The nanobody in this example covers one face of a helix, and the loop that follows it, on a RelE/ParE family toxin from a type II toxin-antitoxin system of Paratractidigestivibacter sp. The surface mixes acidic side chains with hydrophobic and aromatic ones. All structures and binding effects described here are computed, and none has been measured.

Target sequence: MAFNVEVSNEFQANYIEASDYLVRCNESGKAVANLAADVEGLMHLLAEFPRMYPVREEESRKAGIELRATAAGRYILCYHVGEWTVHLYALRHQLPDPGAADWAALAGE

Starting nanobody: EVQLVESGGGLVQAGESLRLSCAASGSISDFSYAGWYRQPPGKQREGVAAITSAGTLWYAESVKGRFAISKANAKNTVYLQMNSLRPEDTAVYYCKVGVGDDQYWGQGTQVTVSS

This is the structural model for those sequences.
């Protein structure tokens, strides 16, 4: 049974910001295309398997809502599963474990 | 327009390995995702593993560490490597791909694992 997938205003803003950043920092456009391909693929998969990725305990506690997340390249896609709908909650830069050096390089915008 | 043909199934003993192949008639570089699903005897079809076109992976908890999905764009083929097989892995395995809003299924290949 397929769920609906809804994009929150915050996710949409995160996605636009990430895409704009990648266009400015990646002359080939390949990084933007890869992000788009990952998001598109994940939207289809989450419609079928909304609980396929584990709950992120700490992020859920901070947000006050049950969040699940997965990597999409250098980004983390966070989402919430409602009764019949997957809500794309946020798309954020992935921090490497345990350092933040890669985030500083991406933030050099 | 995309046709998928699975192969590599068969009868094996518990603990052995199989590799399933899913040959596509179209270019798999155009997939938004590809996945393997299975239908055990008398049960509903369930997801096993998936890969997005950019390489993001997912595995069902029951197969993590034992199964590996991959793709070879040059061969238009998606693979499922199944190691350490168990009798509960017995099922018809199906390949599925998404291209835009369209979805395509293979016809399935039987995997039977005996103890």
């Amino acid at each position: 049974m397929a769920f609906n997938v809804e994009v929150s205003n915050e996710f949409q803003a995160n996605y636009i910001e990430a895409s704009d950043y990648l266009v400015r920092c990646n002359e080939s456009g390949k990084a933007v295309a890869n992000l788009a391909a990952d998001v598109e693929g994940l939207m289809h998969l989450l419609a079928e398997f909304p609980r396929m990725y584990p709950v992120r305990e700490e992020e859920s506690r901070k947000a006050g809502i049950e969040l699940r997340a997965t990597a999409a390249g250098r980004y983390i896609l966070c989402y919430h599963v409602g009764e019949w709908t997957v809500h794309l909650y946020a798309l954020r830069h992935q921090l490497p474990d345990p350092g933040a050096a890669d985030w500083a390089a991406l933030a050099g915008e | 327009e995309v046709q998928l043909v699975e192969s590599g199934g068969g009868l094996v003993q518990a603990g052995e390995s199989l590799r399933l192949s899913c040959a596509a008639s179209g270019s798999i570089s155009d997939f938004s995702y590809a996945g393997w699903y299975r239908q055990p005897p008398g049960k509903q079809r369930e997801g096993v593993a998936a890969i997005t076109s950019a390489g993001t992976l997912w595995y069902a908890e029951s197969v993590k560490g034992r199964f590996a999905i991959s793709k070879a764009n040059a061969k238009n083929t998606v693979y499922l490597q199944m190691n350490s097989l168990r009798p509960e892995d017995t099922a018809v395995y199906y390949c599925k791909v998404g291209v835009g809003d369209d979805q395509y299924w293979g016809q399935g290949t039987q995997v039977t694992v005996s103890s």

Residues are numbered sequentially along each chain, without an antibody numbering scheme.

At the start, the binder's CDR1 lies against the helix, with S32 on target E40 and Y33 on target G41, H44 and L45. In CDR2, T52 and T56 hydrogen-bond to target D38, while L57 and W58 meet the loop at target M52 and Y53. Framework Y37 hydrogen-bonds to target E48, which also forms a salt bridge with K96 of CDR3.

## Mutant 1: T56->K

The CDR2 edit T56->K is predicted to impair binding. Threonine hydrogen-bonds to target D38, and although lysine could in principle pair with that acid, the mutant cannot be placed reliably on the toxin. The longer side chain may not suit this arrangement of the interface.

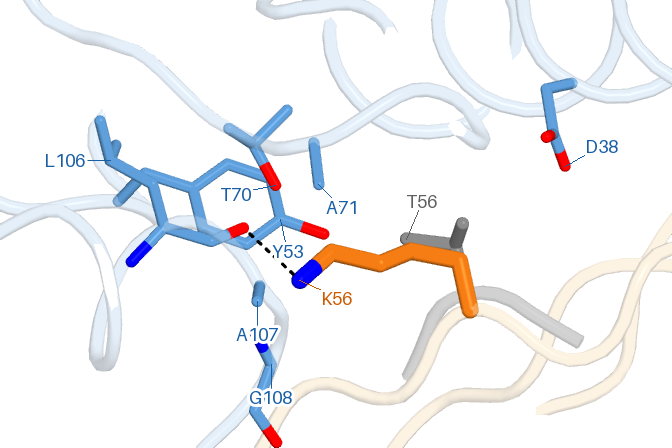
T56->K near target D38, Y53, T70 and A71, with the old side chain gray, the new one orange and target residues blue. Each close-up shows one of several predicted models, with close polar atoms joined by dashes; the text goes by what most predictions agree on, which may be fewer bonds.

## Mutant 2: Y33->I

With Y33->I in CDR1, the mutant ranks lower than the starting design. Tyrosine rests on target G41, H44 and L45, whereas isoleucine leaves the binding mode uncertain. A short, branched side chain probably cannot cover the helix as a flat ring does.

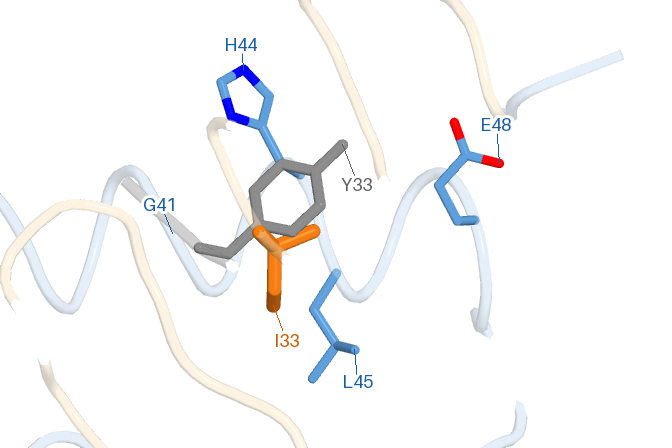
Y33->I beside target G41, H44, L45 and E48.

## Mutant 3: L57->I

L57->I in CDR2 weakens the modelled interaction. Leucine hydrogen-bonds to target Y53 through its backbone, and the mutant has no dependable pose. Isoleucine offers the same backbone groups, so the contacts do not explain the loss.

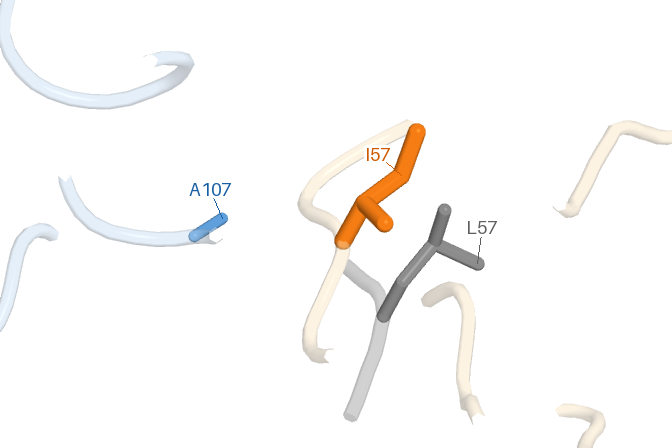
L57->I, with target A107 drawn.

## Mutant 4: A54->K

Predicted affinity is lower after A54->K, also in CDR2. Alanine sits against target N34 and D38, and with lysine the placement of the binder becomes doubtful. Any attraction to the aspartate may be outweighed by the difficulty of fitting a long side chain there.

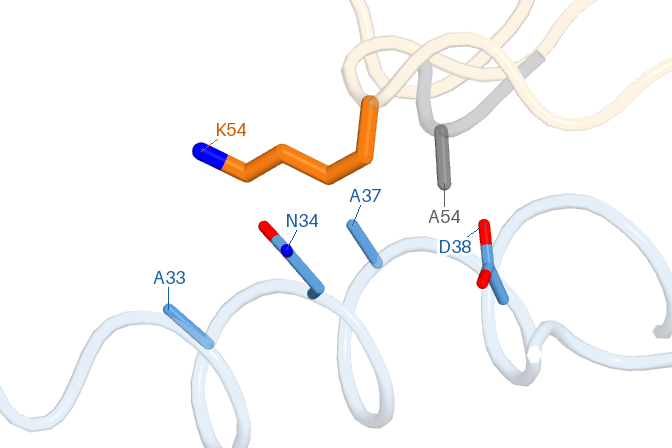
A54->K beside target A33, N34, A37 and D38.

## Mutant 5: W58->G and G98->A

Combining W58->G in CDR2 with G98->A in CDR3 strengthens the modelled interaction. Tryptophan packs against target M52 and Y53 and hydrogen-bonds to the M52 backbone, while glycine only grazes L45, F49 and M52. At position 98, glycine has no lasting contact, but the new methyl group meets target H44.

Other contacts shift too. Binder Q103 now lies against H44, binder Y37 trades its packing on target F49 for E48, and the salt bridge from binder K96 to E48 disappears. Removing the large ring may let the binder settle differently, though neither edit can be credited alone. Both are carried forward in the best design so far.

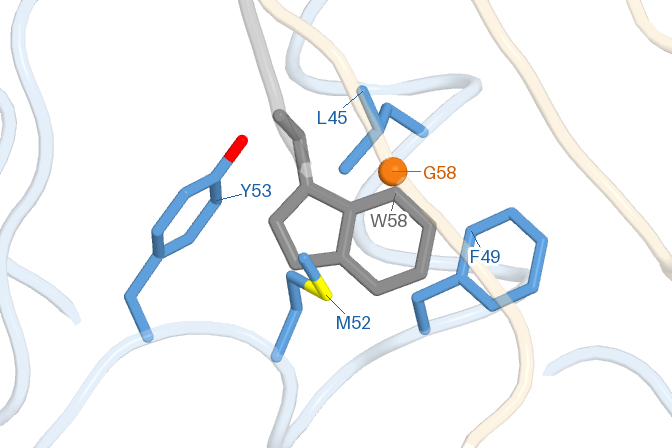
W58->G beside target L45, F49, M52 and Y53.

## Mutant 6: Y33->W and T52->N

Y33->W in CDR1 with T52->N in CDR2 ranks far lower than the best design so far. In that design, Y33 covers target H44 and L45, and T52 lies against G41 and L45. The mutant finds no convincing pose. A larger ring could crowd the helix, and an amide could suit this nonpolar patch poorly, but the effects cannot be separated.

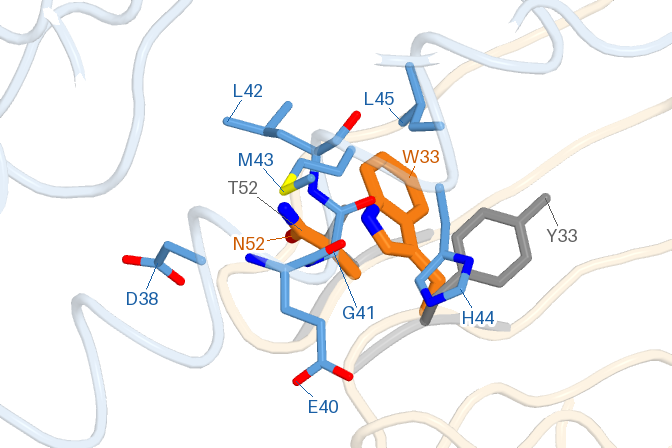
Y33->W and T52->N laid onto the earlier design's pose, near target G41, H44 and L45.

## Mutant 7: Y33->F

Y33->F, which removes only a hydroxyl, lowers predicted affinity. Phenylalanine keeps the packing on target H44 and L45. Elsewhere, binder T56 gains contact with target Y53, but binder L57 loses its backbone hydrogen bond to that residue and binder A50 leaves L45. The hydroxyl may help position the binder, although it has no evident bonding partner on the target.

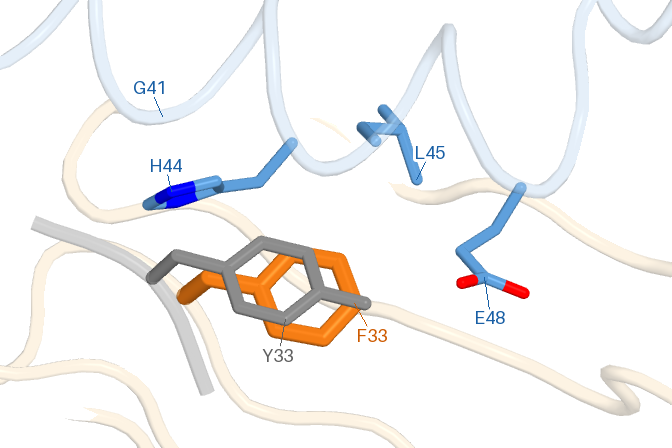
Y33->F beside target G41, H44, L45 and E48.

## Mutant 8: Y33->K, S53->V and Y59->K

The modelled interaction gets much weaker with Y33->K in CDR1 plus S53->V and Y59->K in CDR2. Beforehand, S53 only brushes target A37 and D38, and Y59 brushes F49 and M52. Afterward, no pose is trustworthy. Replacing the ring over target H44 and L45 with a flexible, charged chain is a plausible cause, but the other edits may contribute.

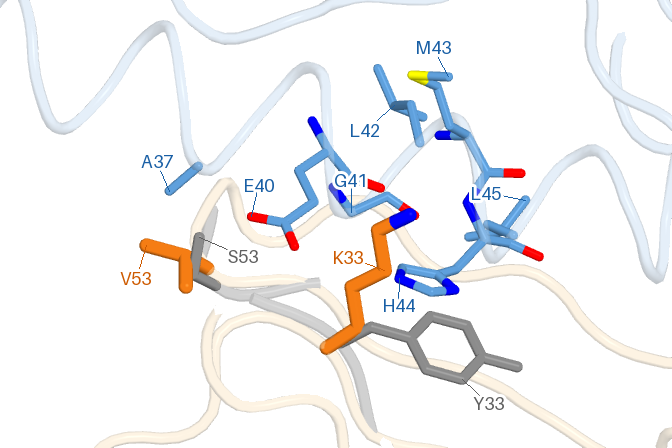
Y33->K and S53->V laid onto the earlier design's pose, near target A37, G41, H44 and L45.

## Mutant 9: A54->S and L57->N

The CDR2 pair A54->S and L57->N is predicted to impair binding. Serine turns a marginal contact with target D38 into a hydrogen bond, but position 57 loses its backbone bond to target Y53. Binder Q103 also leaves target H44, while binder D101 is no longer close to the like charge of target E40. The new bond and the eased repulsion apparently fail to offset the losses.

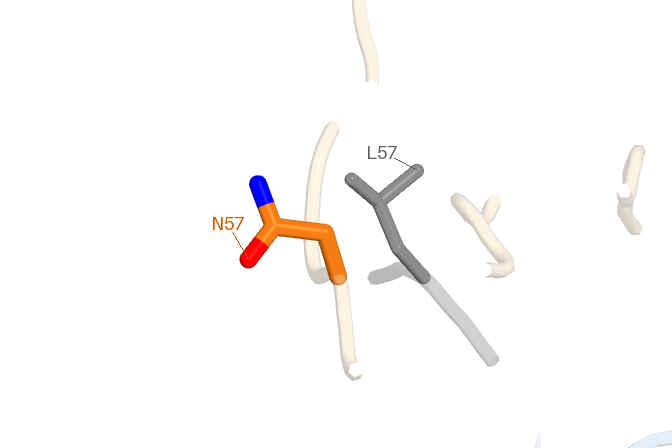
L57->N, with no target residue close enough to be drawn.

## Mutant 10: S32->D

After S32->D in CDR1, predicted affinity is far lower. Serine packs against target E40, so aspartate would bring a negative charge up to another. The mutant cannot be positioned with confidence, and repulsion is the likely reason.

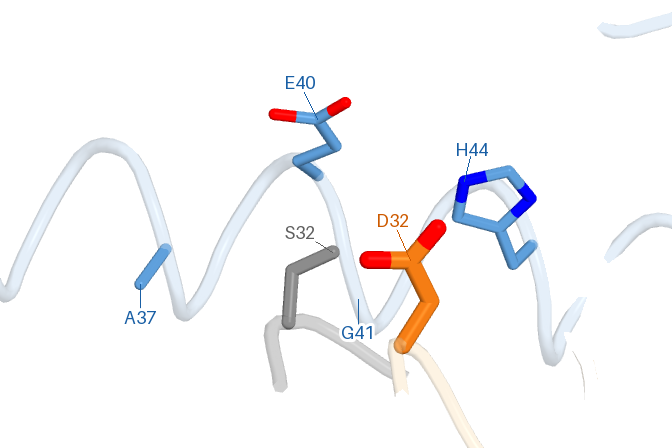
S32->D beside target A37, E40, G41 and H44.

## Mutant 11: Y33->T, T56->V and G58->M

Y33->T in CDR1, together with T56->V and G58->M in CDR2, ranks much lower. Y33 is the substantial contact here, on target H44 and L45. T56 now only skirts target L42, L45, Y53, T70 and A71, and G58 skirts L45, F49 and M52. The mutant's pose is unresolved, perhaps because it loses the ring, restores bulk at position 58, or both.

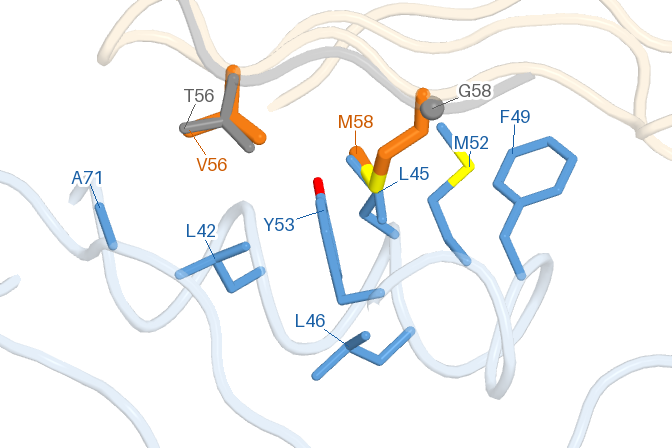
G58->M and T56->V laid onto the earlier design's pose, near target L42, L45, F49, M52 and Y53.

## Mutant 12: T56->K

T56->K, now made alongside G58 and A98, is predicted to improve binding greatly. Where threonine makes only glancing contacts, lysine packs against target L42, Y53 and T70 and hydrogen-bonds to T70, in a strand of the toxin. Binder A50 loses its packing on target L45. Lysine seems well suited because its hydrocarbon stem can lie along nonpolar side chains while its amino group reaches a polar partner.

The same edit ranks lower in mutant 1, where threonine has a hydrogen bond to target D38 to lose and W58 is still present. Its value therefore depends on the rest of the binder. K56 joins the best design so far.

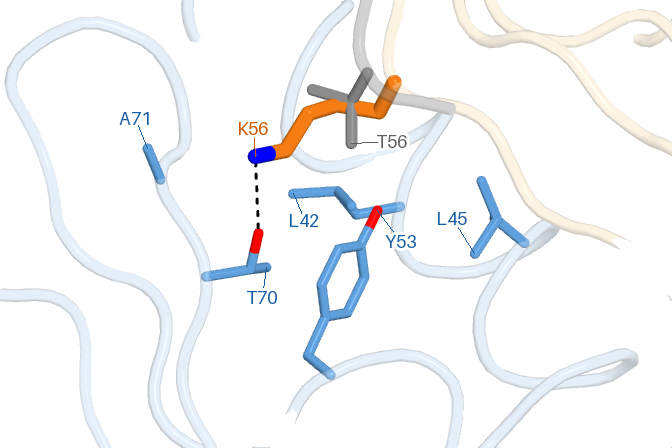
T56->K among target L42, L45, Y53, T70 and A71.

## Mutant 13: S32->D, G58->R and Y59->F

With S32->D in CDR1 and G58->R and Y59->F in CDR2, the modelled interaction weakens sharply. The contact of S32 with target E40 and the light touches of G58 and Y59 around target F49 and M52 give way to an uncertain pose. Aspartate probably repels E40, as inferred for mutant 10, which leaves the effect of the other edits unknown.

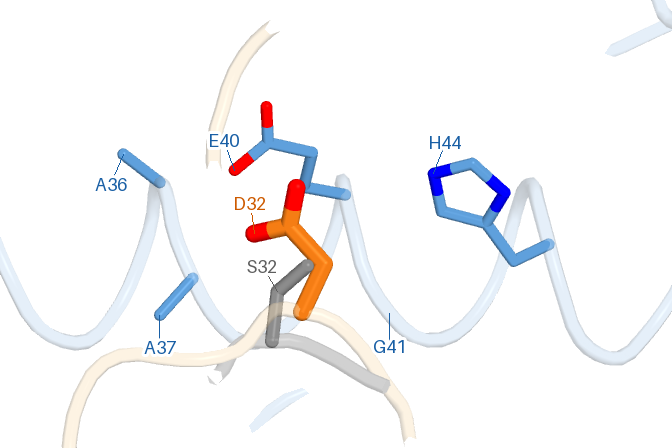
S32->D laid onto the earlier design's pose, near target A37, E40, G41 and H44.

## Mutant 14: S32->Y and K56->I

Pairing S32->Y in CDR1 with K56->I in CDR2 gives a lower predicted affinity. Tyrosine extends the contact at position 32 from target E40 to A37 and H44. Isoleucine, however, keeps only target L42, giving up Y53 and the hydrogen bond to T70, and binder A50 leaves target F49. Losing lysine's reach and polar tip may cost more than the ring adds.

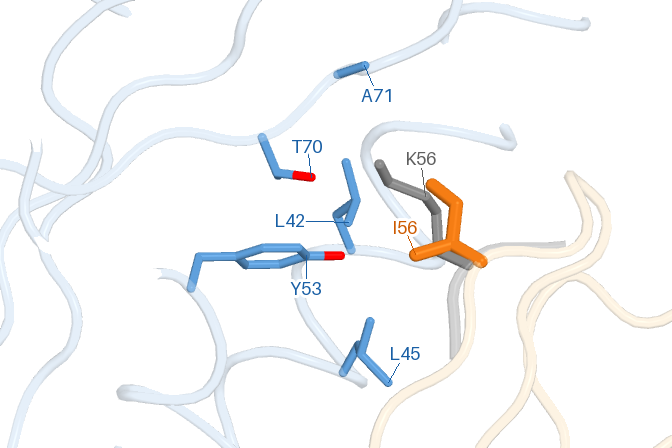
K56->I near target L42, L45, Y53, T70 and A71.

## Mutant 15: Y33->F

Made in the presence of K56, Y33->F ranks lower. Both rings pack on target H44 and L45, and no other contact changes. The preference for tyrosine agrees with mutant 7, but the contacts do not account for it.

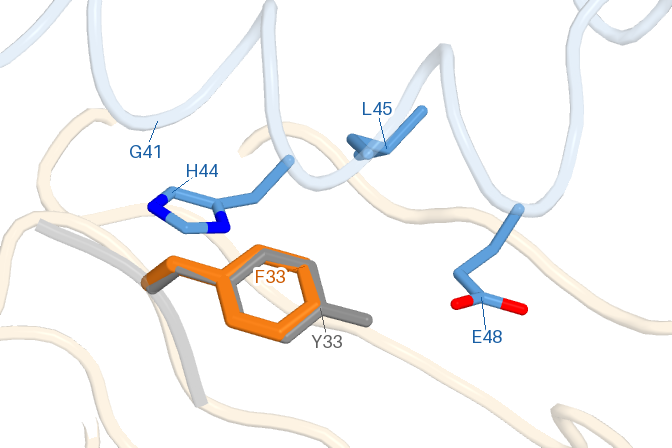
Y33->F next to target G41, H44, L45 and E48.

## Mutant 16: F31->I

F31->I in CDR1 is predicted to weaken binding. Neither side chain makes a persistent contact with the target, so any explanation is indirect. Phenylalanine may support the shape of the loop that presents binder S32 and Y33.

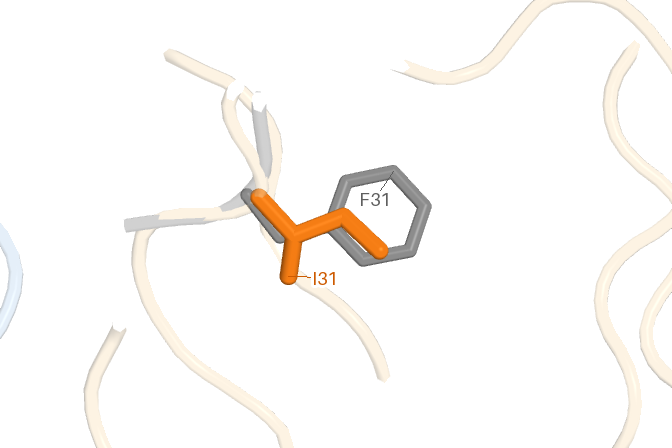
F31->I, with no target residue near enough to appear.

## Mutant 17: K56->Y, Y59->N and D101->G

K56->Y and Y59->N in CDR2, with D101->G in CDR3, leave predicted affinity far lower. Tyrosine at 56 keeps target L42, packs on D38 and hydrogen-bonds to D38 and the G73 backbone, but it gives up Y53 and T70. Position 59 still only grazes target F49 and M52, and position 101 loses a faint contact with target E40. The rigid ring may be a poor substitute for lysine despite its new bonds, although this mutant does not isolate it.

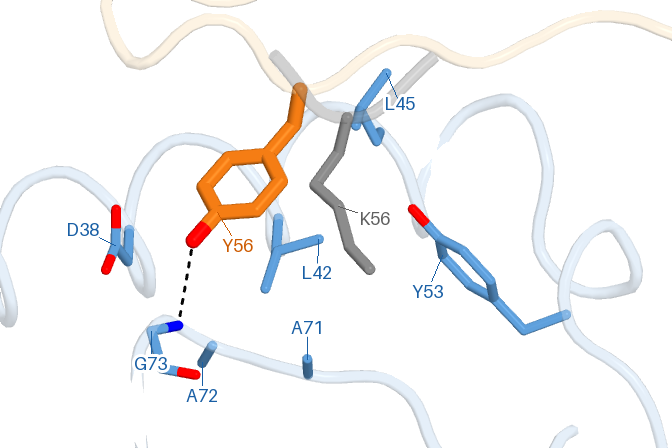
K56->Y near target D38, L42, Y53 and G73.

## Mutant 18: S32->V, L57->I and V99->T

The modelled interaction gets stronger with S32->V in CDR1, L57->I in CDR2 and V99->T in CDR3. Valine retains serine's contact with target E40 and adds A37 and G41, a small-residue patch that should suit a compact nonpolar group. Position 57 remains marginal, brushing target L45 and M52 but no longer Y53, and position 99 has no stable contact either way. Binder K56 gains a hydrogen bond to the backbone of target A71 while losing its packing on Y53, and binder A50 leaves target F49.

Valine and the added lysine bond are plausible sources of the gain, but no edit is isolated, and L57->I alone ranks lower in mutant 3. All three edits are kept.

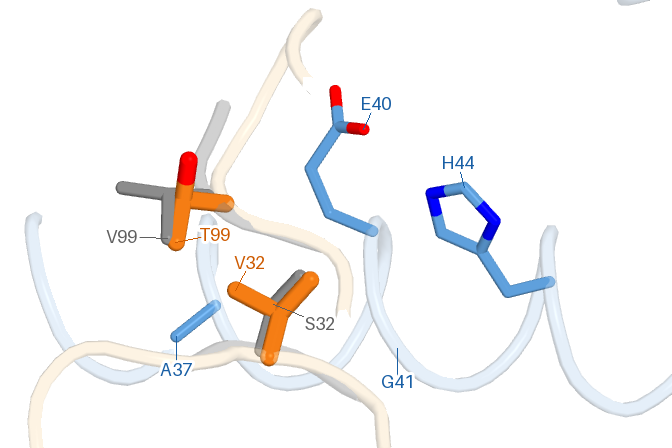
S32->V and V99->T, with target A37, E40, G41 and H44.

## The resulting design

Mutant 18 is the best design overall. It carries S32->V, T56->K, L57->I, W58->G, G98->A and V99->T, ranks far higher than the starting nanobody and has a confidently predicted interface.

Final sequence: EVQLVESGGGLVQAGESLRLSCAASGSISDFVYAGWYRQPPGKQREGVAAITSAGKIGYAESVKGRFAISKANAKNTVYLQMNSLRPEDTAVYYCKVATGDDQYWGQGTQVTVSS

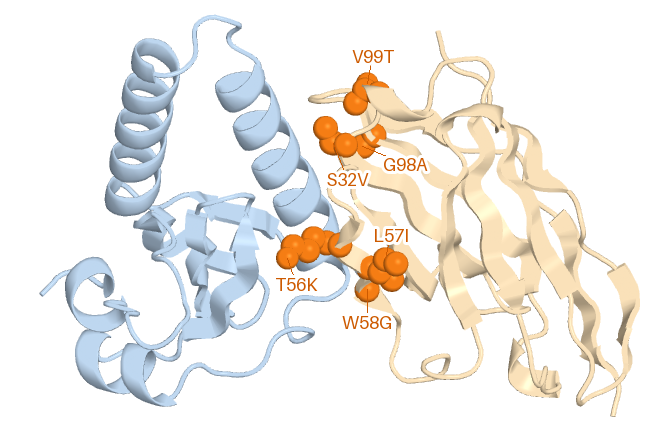
The final complex, with the target pale blue, the binder pale orange and side chains that differ from the start as orange spheres.

## What this target wants from a binder

The predictions favor close packing along the toxin's helix, flanked by hydrogen bonds. Binder Y33 covers target H44 and L45, and every mutant that replaces it ranks lower. Around it, the favored design uses small side chains: V32 on target A37, E40 and G41, T52 on G41 and L45, and A98 on H44. Framework Y37 packs against and hydrogen-bonds to target E48.

At binder position 56, the clearest single gain in predicted affinity comes from lysine, which is long and flexible enough to hydrogen-bond to target T70 and, in the final design, the A71 backbone. That gain appears only with G58 and A98 in place, so the three are best kept together.

The predictions argue against an acid at binder position 32, next to target E40, and against replacing F31 with isoleucine. Lysine at 54 is disfavored in the starting design. Restoring bulk at 58 and replacing K56 also accompany lower rankings, though only in combination with other edits. New hydrogen bonds to target D38 do not ensure higher predicted affinity when established contacts are lost alongside them.